Designing a nanobody against a DUF86 domain-containing protein

The nanobody covered a mostly helical surface of its target, a DUF86 domain-containing protein from Armatimonadota, where hydrophobic side chains lay among charged ones.

Target sequence: MRPETAAALFDMSRAAERIAEVMYGVTLEGFRSQWIIQSAVERQFEILGEALVRVREFERPIYERIPDAAKIIGLRNIIIHGYDSVDPAILWAIVEDRLGELRALLEALLEEARKQGL

Starting nanobody: QVQLQESGGGLVQPGGSLRLSCAASGSISEILLMGWYRQVPGKERELVATISSRGSTYFADSARGRFTISRGNAKNTVYLQMNNLKPEDTAVYYCWSFTSFEDFEKTWGQGTQVTVSS

Modelled complex:
Amino acid sequence: MRPETAAALFDMSRAAERIAEVMYGVTLEGFRSQWIIQSAVERQFEILGEALVRVREFERPIYERIPDAAKIIGLRNIIIHGYDSVDPAILWAIVEDRLGELRALLEALLEEARKQGL
Amino acid sequence: QVQLQESGGGLVQPGGSLRLSCAASGSISEILLMGWYRQVPGKERELVATISSRGSTYFADSARGRFTISRGNAKNTVYLQMNNLKPEDTAVYYCWSFTSFEDFEKTWGQGTQVTVSS
């Protein structure tokens, strides 16, 4: 694994952790009513998607192991270009349904990097 | 691909009740969200209610306390129970779903007319 890939995976893991922390115990109703939490989650998805583009650029075999990778990059693009079009309920559903699996995989990939002295 | 079919609309007196149904078909295993919007002619579509695949719900203020949303036994059908209907509830009611986050767009049904008048 390249050092640049490991650094990008770390940035992804940190962003995903921040999303999980801020969303802990947050209901769909709670999330939809709290613009500050929405903004924080959106920013972390933007960071996550930007780091994932670097993983794809530097090491495509690692990118291909990440579930929903193209969808996460697509979400970042929508967030950057279309604030009015992103339904908070969609963001909440992605976090509830998909974030846990992504976090587990990122931890496994970072363990591989540590075993290689990265 | 998901297809949505609404039913249960009609004419009702003020204070009455209606139950709308939305049946999903096609690639239904990927549905993350379902719900209802409504549209009064000359106005934008208004969110009414949302239900997640895990049963979490959201209601707009205009519906809260009068409407309930539930899923059918097969989980491919969503119901909107509307109680204590008022003339301002007159609209075309659209079922919607979110199944894939490749493009982050809602899938829409054709709509069902609800008319509340004496």
């Amino acid at each position: 694994m390249r050092p640049e890939t490991a650094a990008a995976l770390f940035d992804m893991s940190r962003a995903a952790e921040r999303i999980a922390e801020v969303m802990y115990g947050v209901t769909l109703e709670g999330f939809r009513s709290q613009w500050i939490i929405q903004s924080a989650v959106e920013r972390q998805f933007e960071i996550l998607g930007e780091a994932l583009v670097r993983v794809r650029e530097f090491e495509r075999p690692i990118y291909e192991r990440i579930p929903d990778a193209a969808k996460i990059i697509g979400l970042r693009n929508i967030i950057i270009h279309g604030y009015d079009s992103v339904d908070p309920a969609i963001l909440w559903a992605i976090v509830e349904d998909r974030l846990g699996e992504l976090r587990a995989l990122l931890e496994a990939l970072l363990e591989e990097a540590r075993k290689q002295g990265l | 691909q998901v297809q949505l079919q609404e039913s249960g609309g009609g004419l009702v007196q003020p204070g009455g009740s209606l139950r709308l149904s939305c049946a999903a078909s096609g690639s239904i295993s990927e549905i993350l969200l379902m719900g209802w919007y409504r549209q009064v002619p000359g106005k934008e579509r208004e969110l009414v209610a949302t239900i997640s695949s895990r049963g979490s719900t959201y209601f707009a203020d205009s519906a809260r306390g009068r409407f309930t949303i539930s899923r059918g036994n097969a989980k491919n059908t969503v119901y909107l129970q509307m109680n204590n209907l008022k003339p301002e509830d007159t609209a075309v009611y659209y079922c919607w779903s979110f199944t894939s986050f490749e493009d982050f767009e809602k899938t829409w049904g054709q709509g069902t007319q609800v008319t509340v008048s004496s």

At the start, CDR1 lay against target A89, I90, A93 and D97, while CDR2 reached target L28, E29, R32, W92, E96 and D97. CDR3 covered the target's stretch from D68 to I78, along with D87, I90, I94 and R98. Numbering runs sequentially along each chain and follows no antibody scheme.

Nothing here was measured: the structures were predicted, and each effect on binding was a computational judgment of the modelled interface. Every step changed the binder and was compared with the parent, the best design up to that point.

Step 1. S56D/F101W changed a CDR2 serine resting on target W92 and a CDR3 phenylalanine lying among target D68, K71, I94 and R98. The pair was predicted to boost binding and was carried forward. D56 stayed on target W92, while W101 kept the old contacts and added target I72. The larger ring may have filled the site better, though the aspartate could also have contributed.

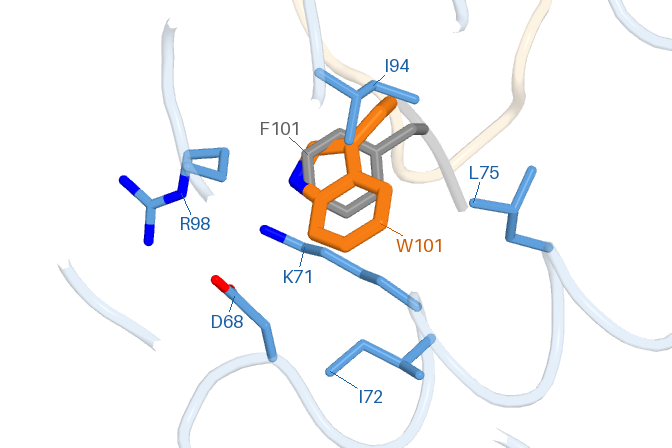
F101W among target D68, K71, I72, L75, I94 and R98, with the old side chain gray, the new one orange and the target's residues blue. Dashes in these pictures mark polar contacts in a single prediction; some don't hold up in repeat predictions, and the text doesn't count them.

Step 2. F98L/F104W altered CDR3, where F98 touched target I90 and F104 lay on target G74, L75, I78 and I94. Binding was predicted to diminish sharply, and the parent was kept. The variant could not be placed reliably on the target. Leucine may have offered too little surface, or tryptophan too much bulk.

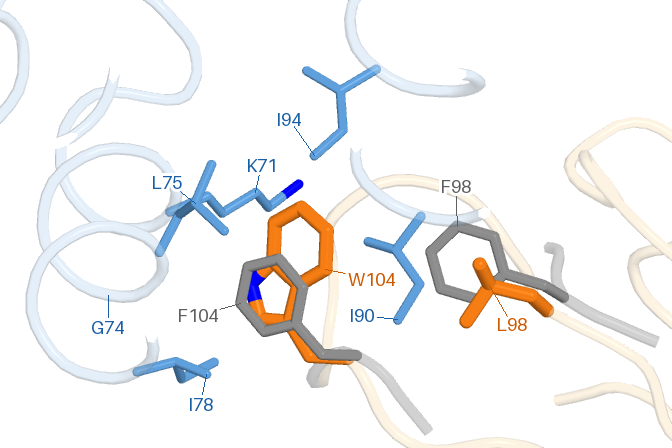
F104W and F98L with target K71, G74, L75, I78, I90 and I94.

Step 3. E30G/W101F removed a CDR1 side chain with no steady target contact and restored phenylalanine where tryptophan touched target D68, K71, I72, I94 and R98. This was predicted to be highly deleterious and was dropped. No dependable complex emerged. The starting design had docked with F101, so the smaller ring seemed an incomplete explanation; glycine may also have loosened CDR1 in this background.

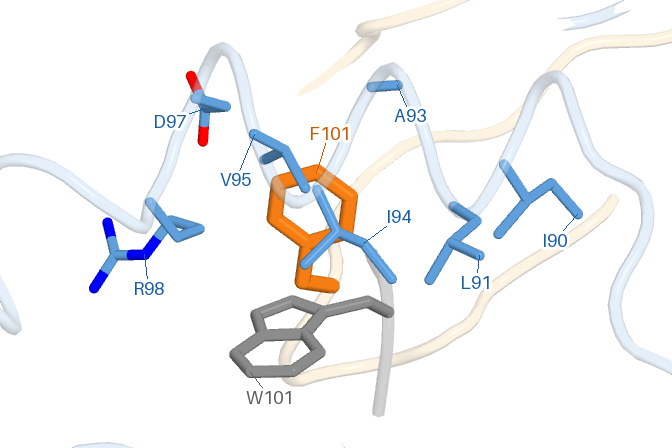
W101F, laid onto the parent's pose, near target I90, A93, I94, D97 and R98.

Step 4. In L32K/Y58N, the CDR1 leucine had touched target D97, and the CDR2 tyrosine had covered target L28, E29 and R32. The changes were predicted to be very harmful and were discarded. The binder's position became uncertain. Although lysine could in principle pair with target D97, losing the leucine's nonpolar surface, the tyrosine's ring or both may have mattered more.

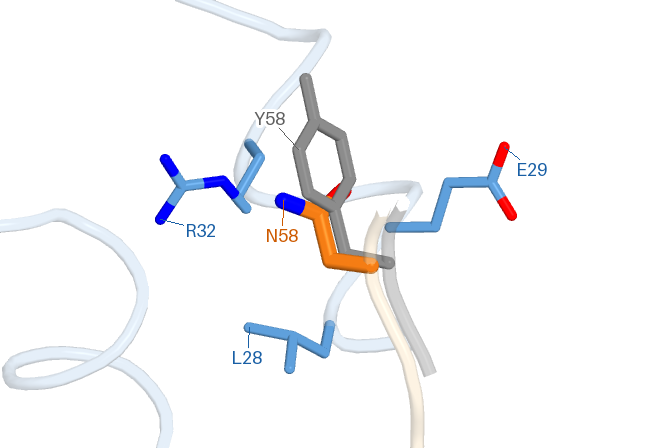
Y58N beside target L28, E29 and R32.

Step 5. F98Y, made alone, added a hydroxyl to the CDR3 ring touching target I90. It was predicted to be beneficial and entered the parent. Y98 still touched target I90, and elsewhere binder R54 lost a hydrogen bond to the backbone of target E96. The gain belonged to this one change, but the contacts did not explain it.

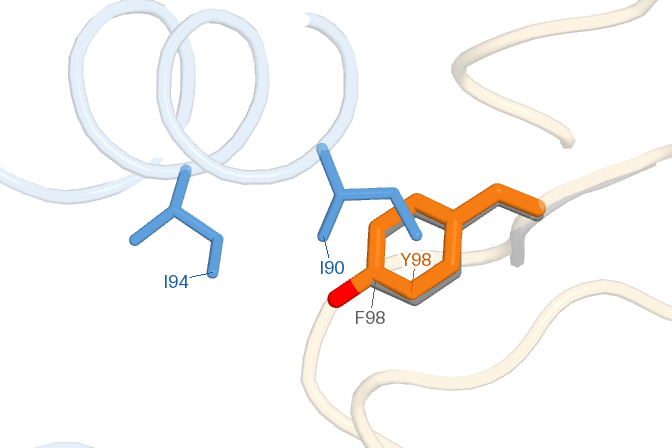
F98Y with target I90 and I94.

Step 6. L33Q/R54Y replaced a CDR1 leucine seated on target A89, I90 and A93 and a CDR2 arginine forming a salt bridge with target E96. Together they were predicted to diminish binding greatly, so the parent stood. No trustworthy arrangement was found. A polar amide probably suited that nonpolar patch poorly, and tyrosine could not supply the arginine's charge.

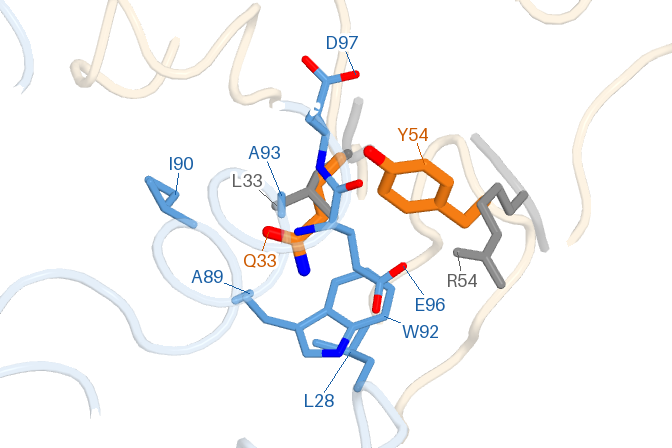
L33Q and R54Y, laid onto the parent's pose, near target A89, I90, W92, A93, E96 and D97.

Step 7. T57Y/W101E/F104D changed a CDR2 threonine that only grazed target L28 and E29, the tryptophan spanning target D68, K71, I72, I94 and R98, and the phenylalanine on target K71, L75, I78 and I94. The set was predicted to be harmful and was not kept. Y57 remained marginal, E101 had no steady partner, and D104 held only target I78. Binder Y98 and the S100 backbone gained hydrogen bonds to target K71, but these apparently could not replace the lost aromatic packing, and binder L47 and T50 also lost contact.

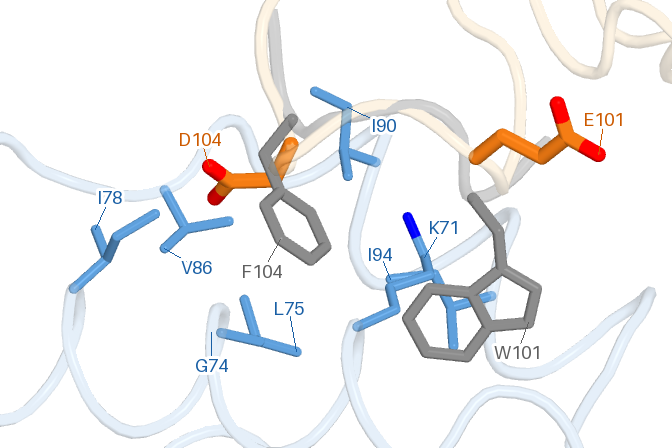
F104D and W101E with target K71, L75, I78, I90 and I94.

Step 8. S52W/Y58F/E105R involved the CDR2 serine against target W92, the tyrosine over target L28, E29 and R32, and a CDR3 glutamate that brushed target I90. A large loss of binding was predicted, and the parent remained. The docking was too uncertain to interpret. Tryptophan may have crowded a space suited to serine, though the missing hydroxyl or reversed charge could also have been responsible.

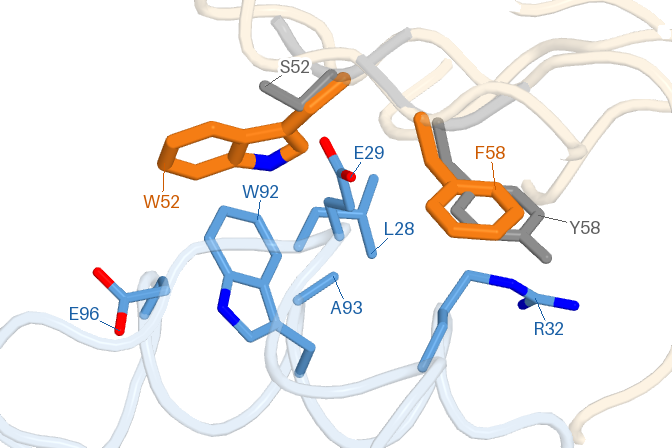
Y58F and S52W near target L28, E29, R32, W92 and E96.

Step 9. L33F/E105K put a ring in place of the leucine on target A89, I90 and A93 and reversed the charge of the glutamate at the edge of target I90. This combination was predicted to be strongly deleterious and was abandoned. It yielded no reliable complex. Phenylalanine preserved hydrophobicity but may have had the wrong shape. As in step 8, a positive charge at binder position 105 was another suspect.

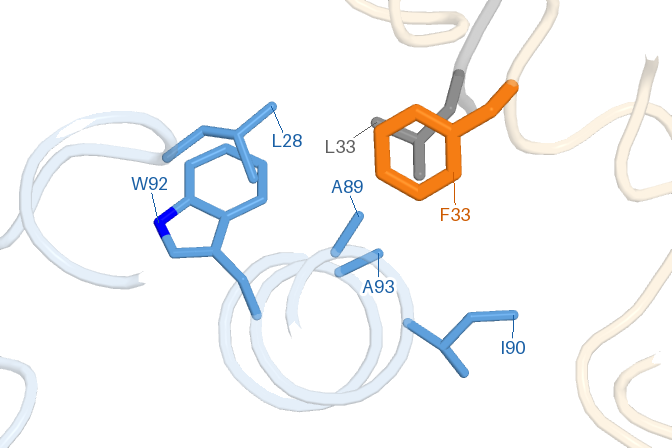
L33F with target L28, A89, I90, W92 and A93.

Step 10. T50H/S100N changed a CDR2 threonine touching target L28 and a CDR3 serine in faint contact with target R98. The pair was predicted to diminish binding severely and went no further. The nanobody found no convincing placement. Histidine may have been too bulky or polar beside target L28, but its effect could not be separated from the asparagine's.

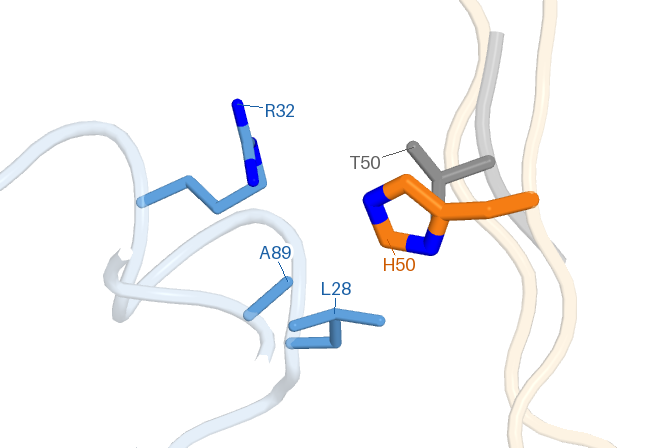
T50H near target L28, R32 and A89.

Step 11. L32V/E105M shortened the leucine touching target A93 and D97 and replaced the glutamate grazing target I90. The changes were predicted to be deleterious, leaving the parent in place. V32 only skimmed the leucine's partners, M105 made no steady contact, and framework L47 lost target R32. Valine was probably too short to bridge the gap.

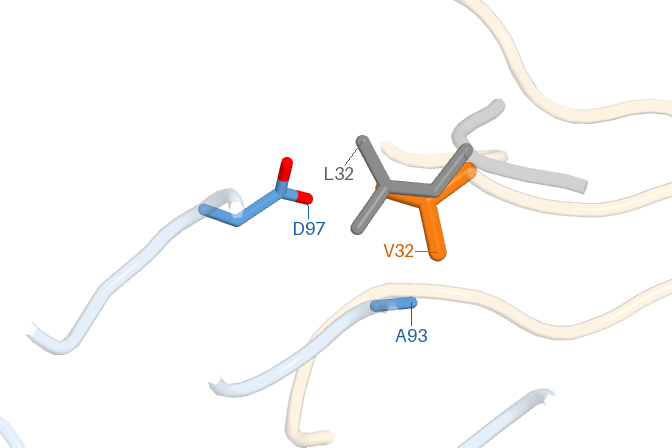
L32V beside target A93 and D97.

Step 12. S53K/S100L replaced a CDR2 serine with no steady partner and the CDR3 serine that just reached target R98. This was predicted to be helpful, and the variant became the parent. K53 formed a salt bridge with target D97, and L100 settled against target R98. Binder L32 and Y98 gained target I94, while binder L47 lost target R32 and W101 lost target R98. Both longer side chains plausibly helped by reaching surface the serines had left unused.

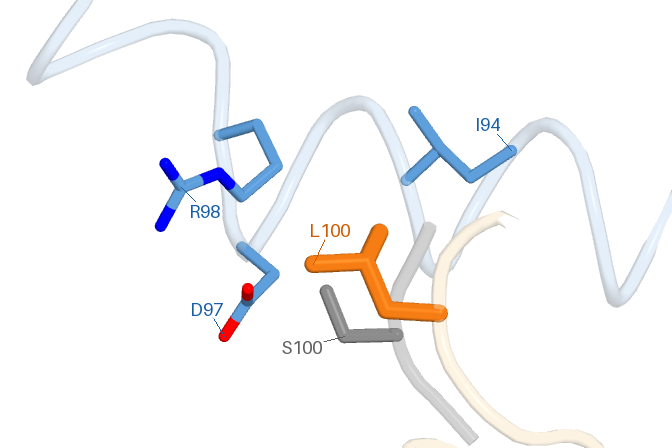
S100L with target I94, D97 and R98.

Step 13. Y58D/F104Y exchanged the tyrosine over target L28, E29 and R32 for an acid and added a hydroxyl to the ring on target L75, I78 and I94. Binding was predicted to get a boost, and both changes were adopted. D58 kept the old contacts and formed a salt bridge with target R32, despite lying near the like charge of target E29. Y104 added target G74 and a hydrogen bond to the backbone of target K71. Either new polar interaction could have accounted for the gain. A ring at binder position 58 was evidently dispensable, although the neutral asparagine of step 4 could not have made this salt bridge.

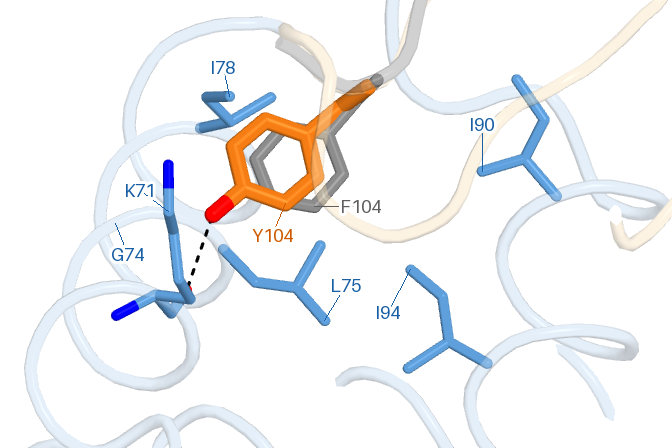
F104Y with target K71, G74, L75, I78, I90 and I94.

Step 14. L100D alone placed an acid where leucine had rested on target R98. It was predicted to diminish binding, so leucine stayed. D100 made salt bridges with target K71 and R98, but binder Y98 lost target I94, W101 lost a hydrogen bond to target D68, and K53 came near the like charge of target R98. The new ion pairs apparently did not repay the disturbance to their neighbors.

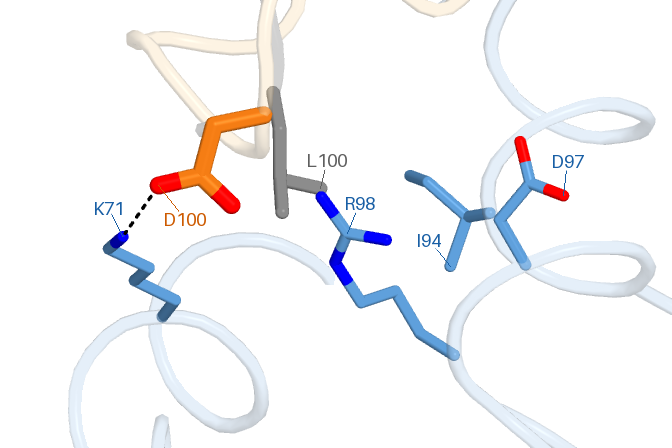
L100D among target K71, I94, D97 and R98.

Step 15. S52N/R54A enlarged the serine against target W92 and truncated the arginine paired with target E96. The prediction was that this would be very harmful, and the parent was retained. No reliable binding geometry remained. Alanine could not form the salt bridge, and asparagine may have been cramped. The result echoed steps 6 and 8 without showing which position mattered more.

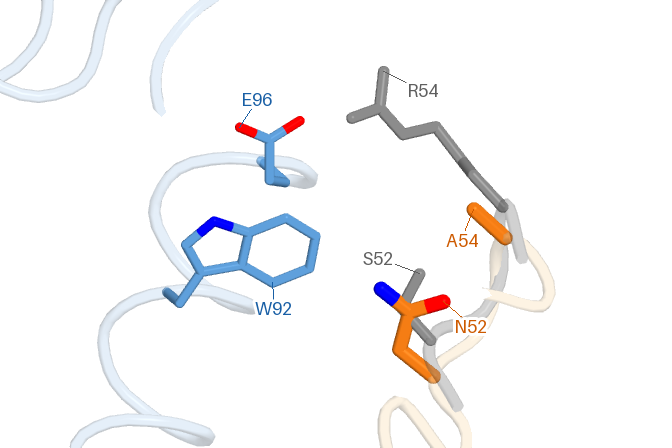
S52N and R54A beside target W92 and E96.

Step 16. D56I/W101D changed the aspartate on target W92 and the tryptophan that hydrogen-bonded to target D68 and touched target K71, I72, I94 and R98. These changes were predicted to be highly deleterious and were set aside. I56 still met target W92, but D101 made only glancing contact with target K71. Binder L100 picked up target K71 and I94, while T50 and Y98 lost contacts. Emptying the tryptophan's site was the likeliest cause.

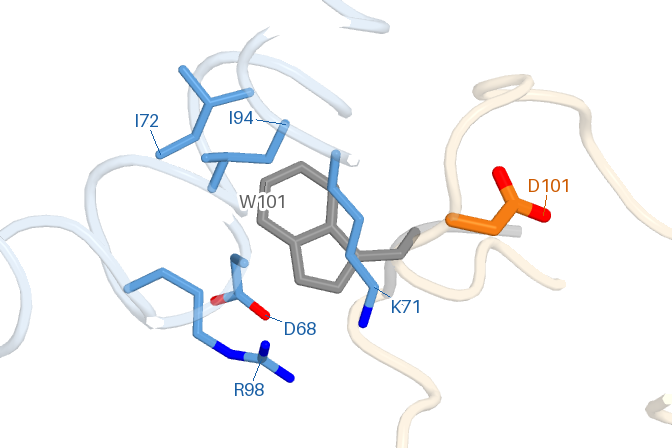
W101D with target D68, K71, I72, I94 and R98.

Step 17. L33W/W101N enlarged the leucine on target A89, I90 and A93 and shrank the tryptophan lying among target D68, K71, I72, I94 and R98. Binding was predicted to diminish markedly, and the parent carried on. The complex could not be modelled with confidence. The variant may have overfilled one site while underfilling the other.

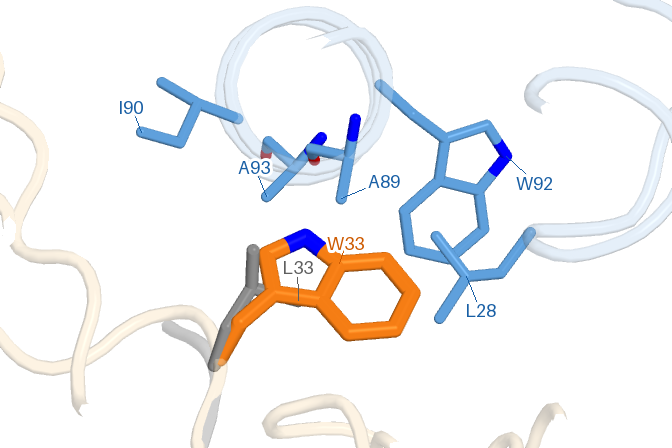
L33W, laid onto the parent's pose, near target L28, A89, I90, W92 and A93.

Step 18. E30G/T50V/Y104F removed a glutamate now near the like charge of target D97, replaced the threonine on target L28, and took the hydroxyl off the ring that touched target G74, L75, I78 and I94 and hydrogen-bonded to the backbone of target K71. The set was predicted to be beneficial and was carried forward. G30 made no steady contact, V50 kept target L28, and F104 shifted into a hydrophobic cluster of target L75, I78, I79, V86, I90 and L91. Binder W101 gained target L75, and L32 regained target I94. Less repulsion and better nonpolar packing could each have helped. E30G had also appeared in step 3, so glycine here was not always an obstacle.

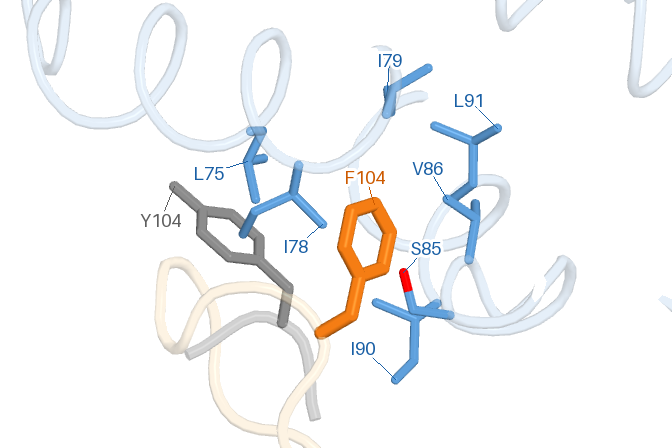
Y104F among target L75, I78, I79, V86, I90 and L91.

Step 19. L32R/D56F replaced the leucine on target A93, I94 and D97 and the aspartate now touching target L28 and W92. The pair was predicted to be severely harmful and was not adopted. The binder's placement was unreliable. Arginine, like lysine in step 4, may have suited the leucine's partly nonpolar site poorly, and phenylalanine may have crowded target W92.

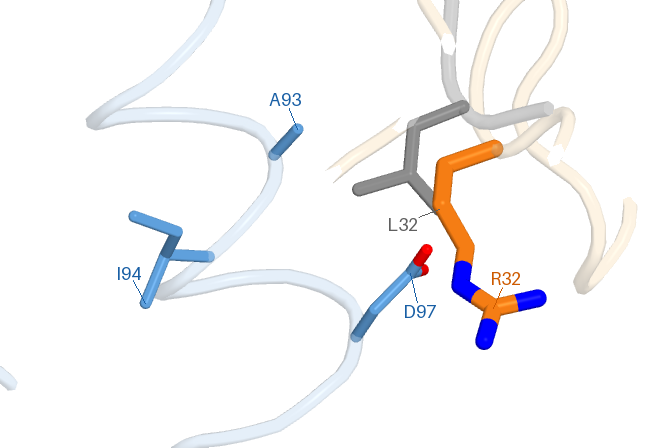
L32R beside target A93, I94 and D97.

The best design overall came from step 18 and was predicted to bind far better than the start, with a confidently modelled interface. It carried E30G/T50V/S53K/S56D/Y58D/F98Y/S100L/F101W, with position 104 back at phenylalanine.

Final nanobody: QVQLQESGGGLVQPGGSLRLSCAASGSISGILLMGWYRQVPGKERELVAVISKRGDTDFADSARGRFTISRGNAKNTVYLQMNNLKPEDTAVYYCWSYTLWEDFEKTWGQGTQVTVSS

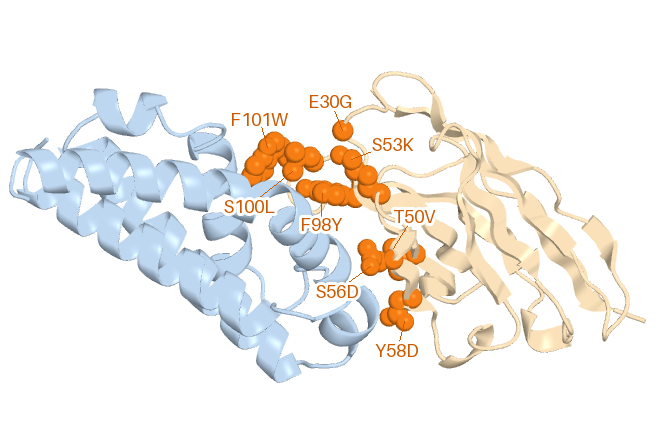
The whole final complex, with the target pale blue, the binder pale orange and side chains that differ from the start as orange spheres.

For this target, the predictions favored an aromatic CDR3 at the heart of the interface: tryptophan at binder position 101 between target D68, K71, I72 and I94, phenylalanine or tyrosine at 104 against target L75 and I78, and tyrosine at 98 on target I90. They favored leucine at binder positions 32 and 33, around target A93, and at 100, against target R98. In CDR2, the preferred designs had compact side chains at 50, 52 and 56, facing target L28 and W92. Complementary charges surrounded this packing, with binder K53, R54, D58, R64 and K106 paired with target D97, E96, R32, E29 and D87, respectively.

The predictions disfavored acids at binder positions 100, 101 and 104, shorter or positively charged side chains at 32, polar or aromatic ones at 33, added bulk at 50, 52 and 56, and loss of the arginine at 54. Only F98Y and L100D were tested alone, so the other preferences were inferred from combined changes and modelled contacts.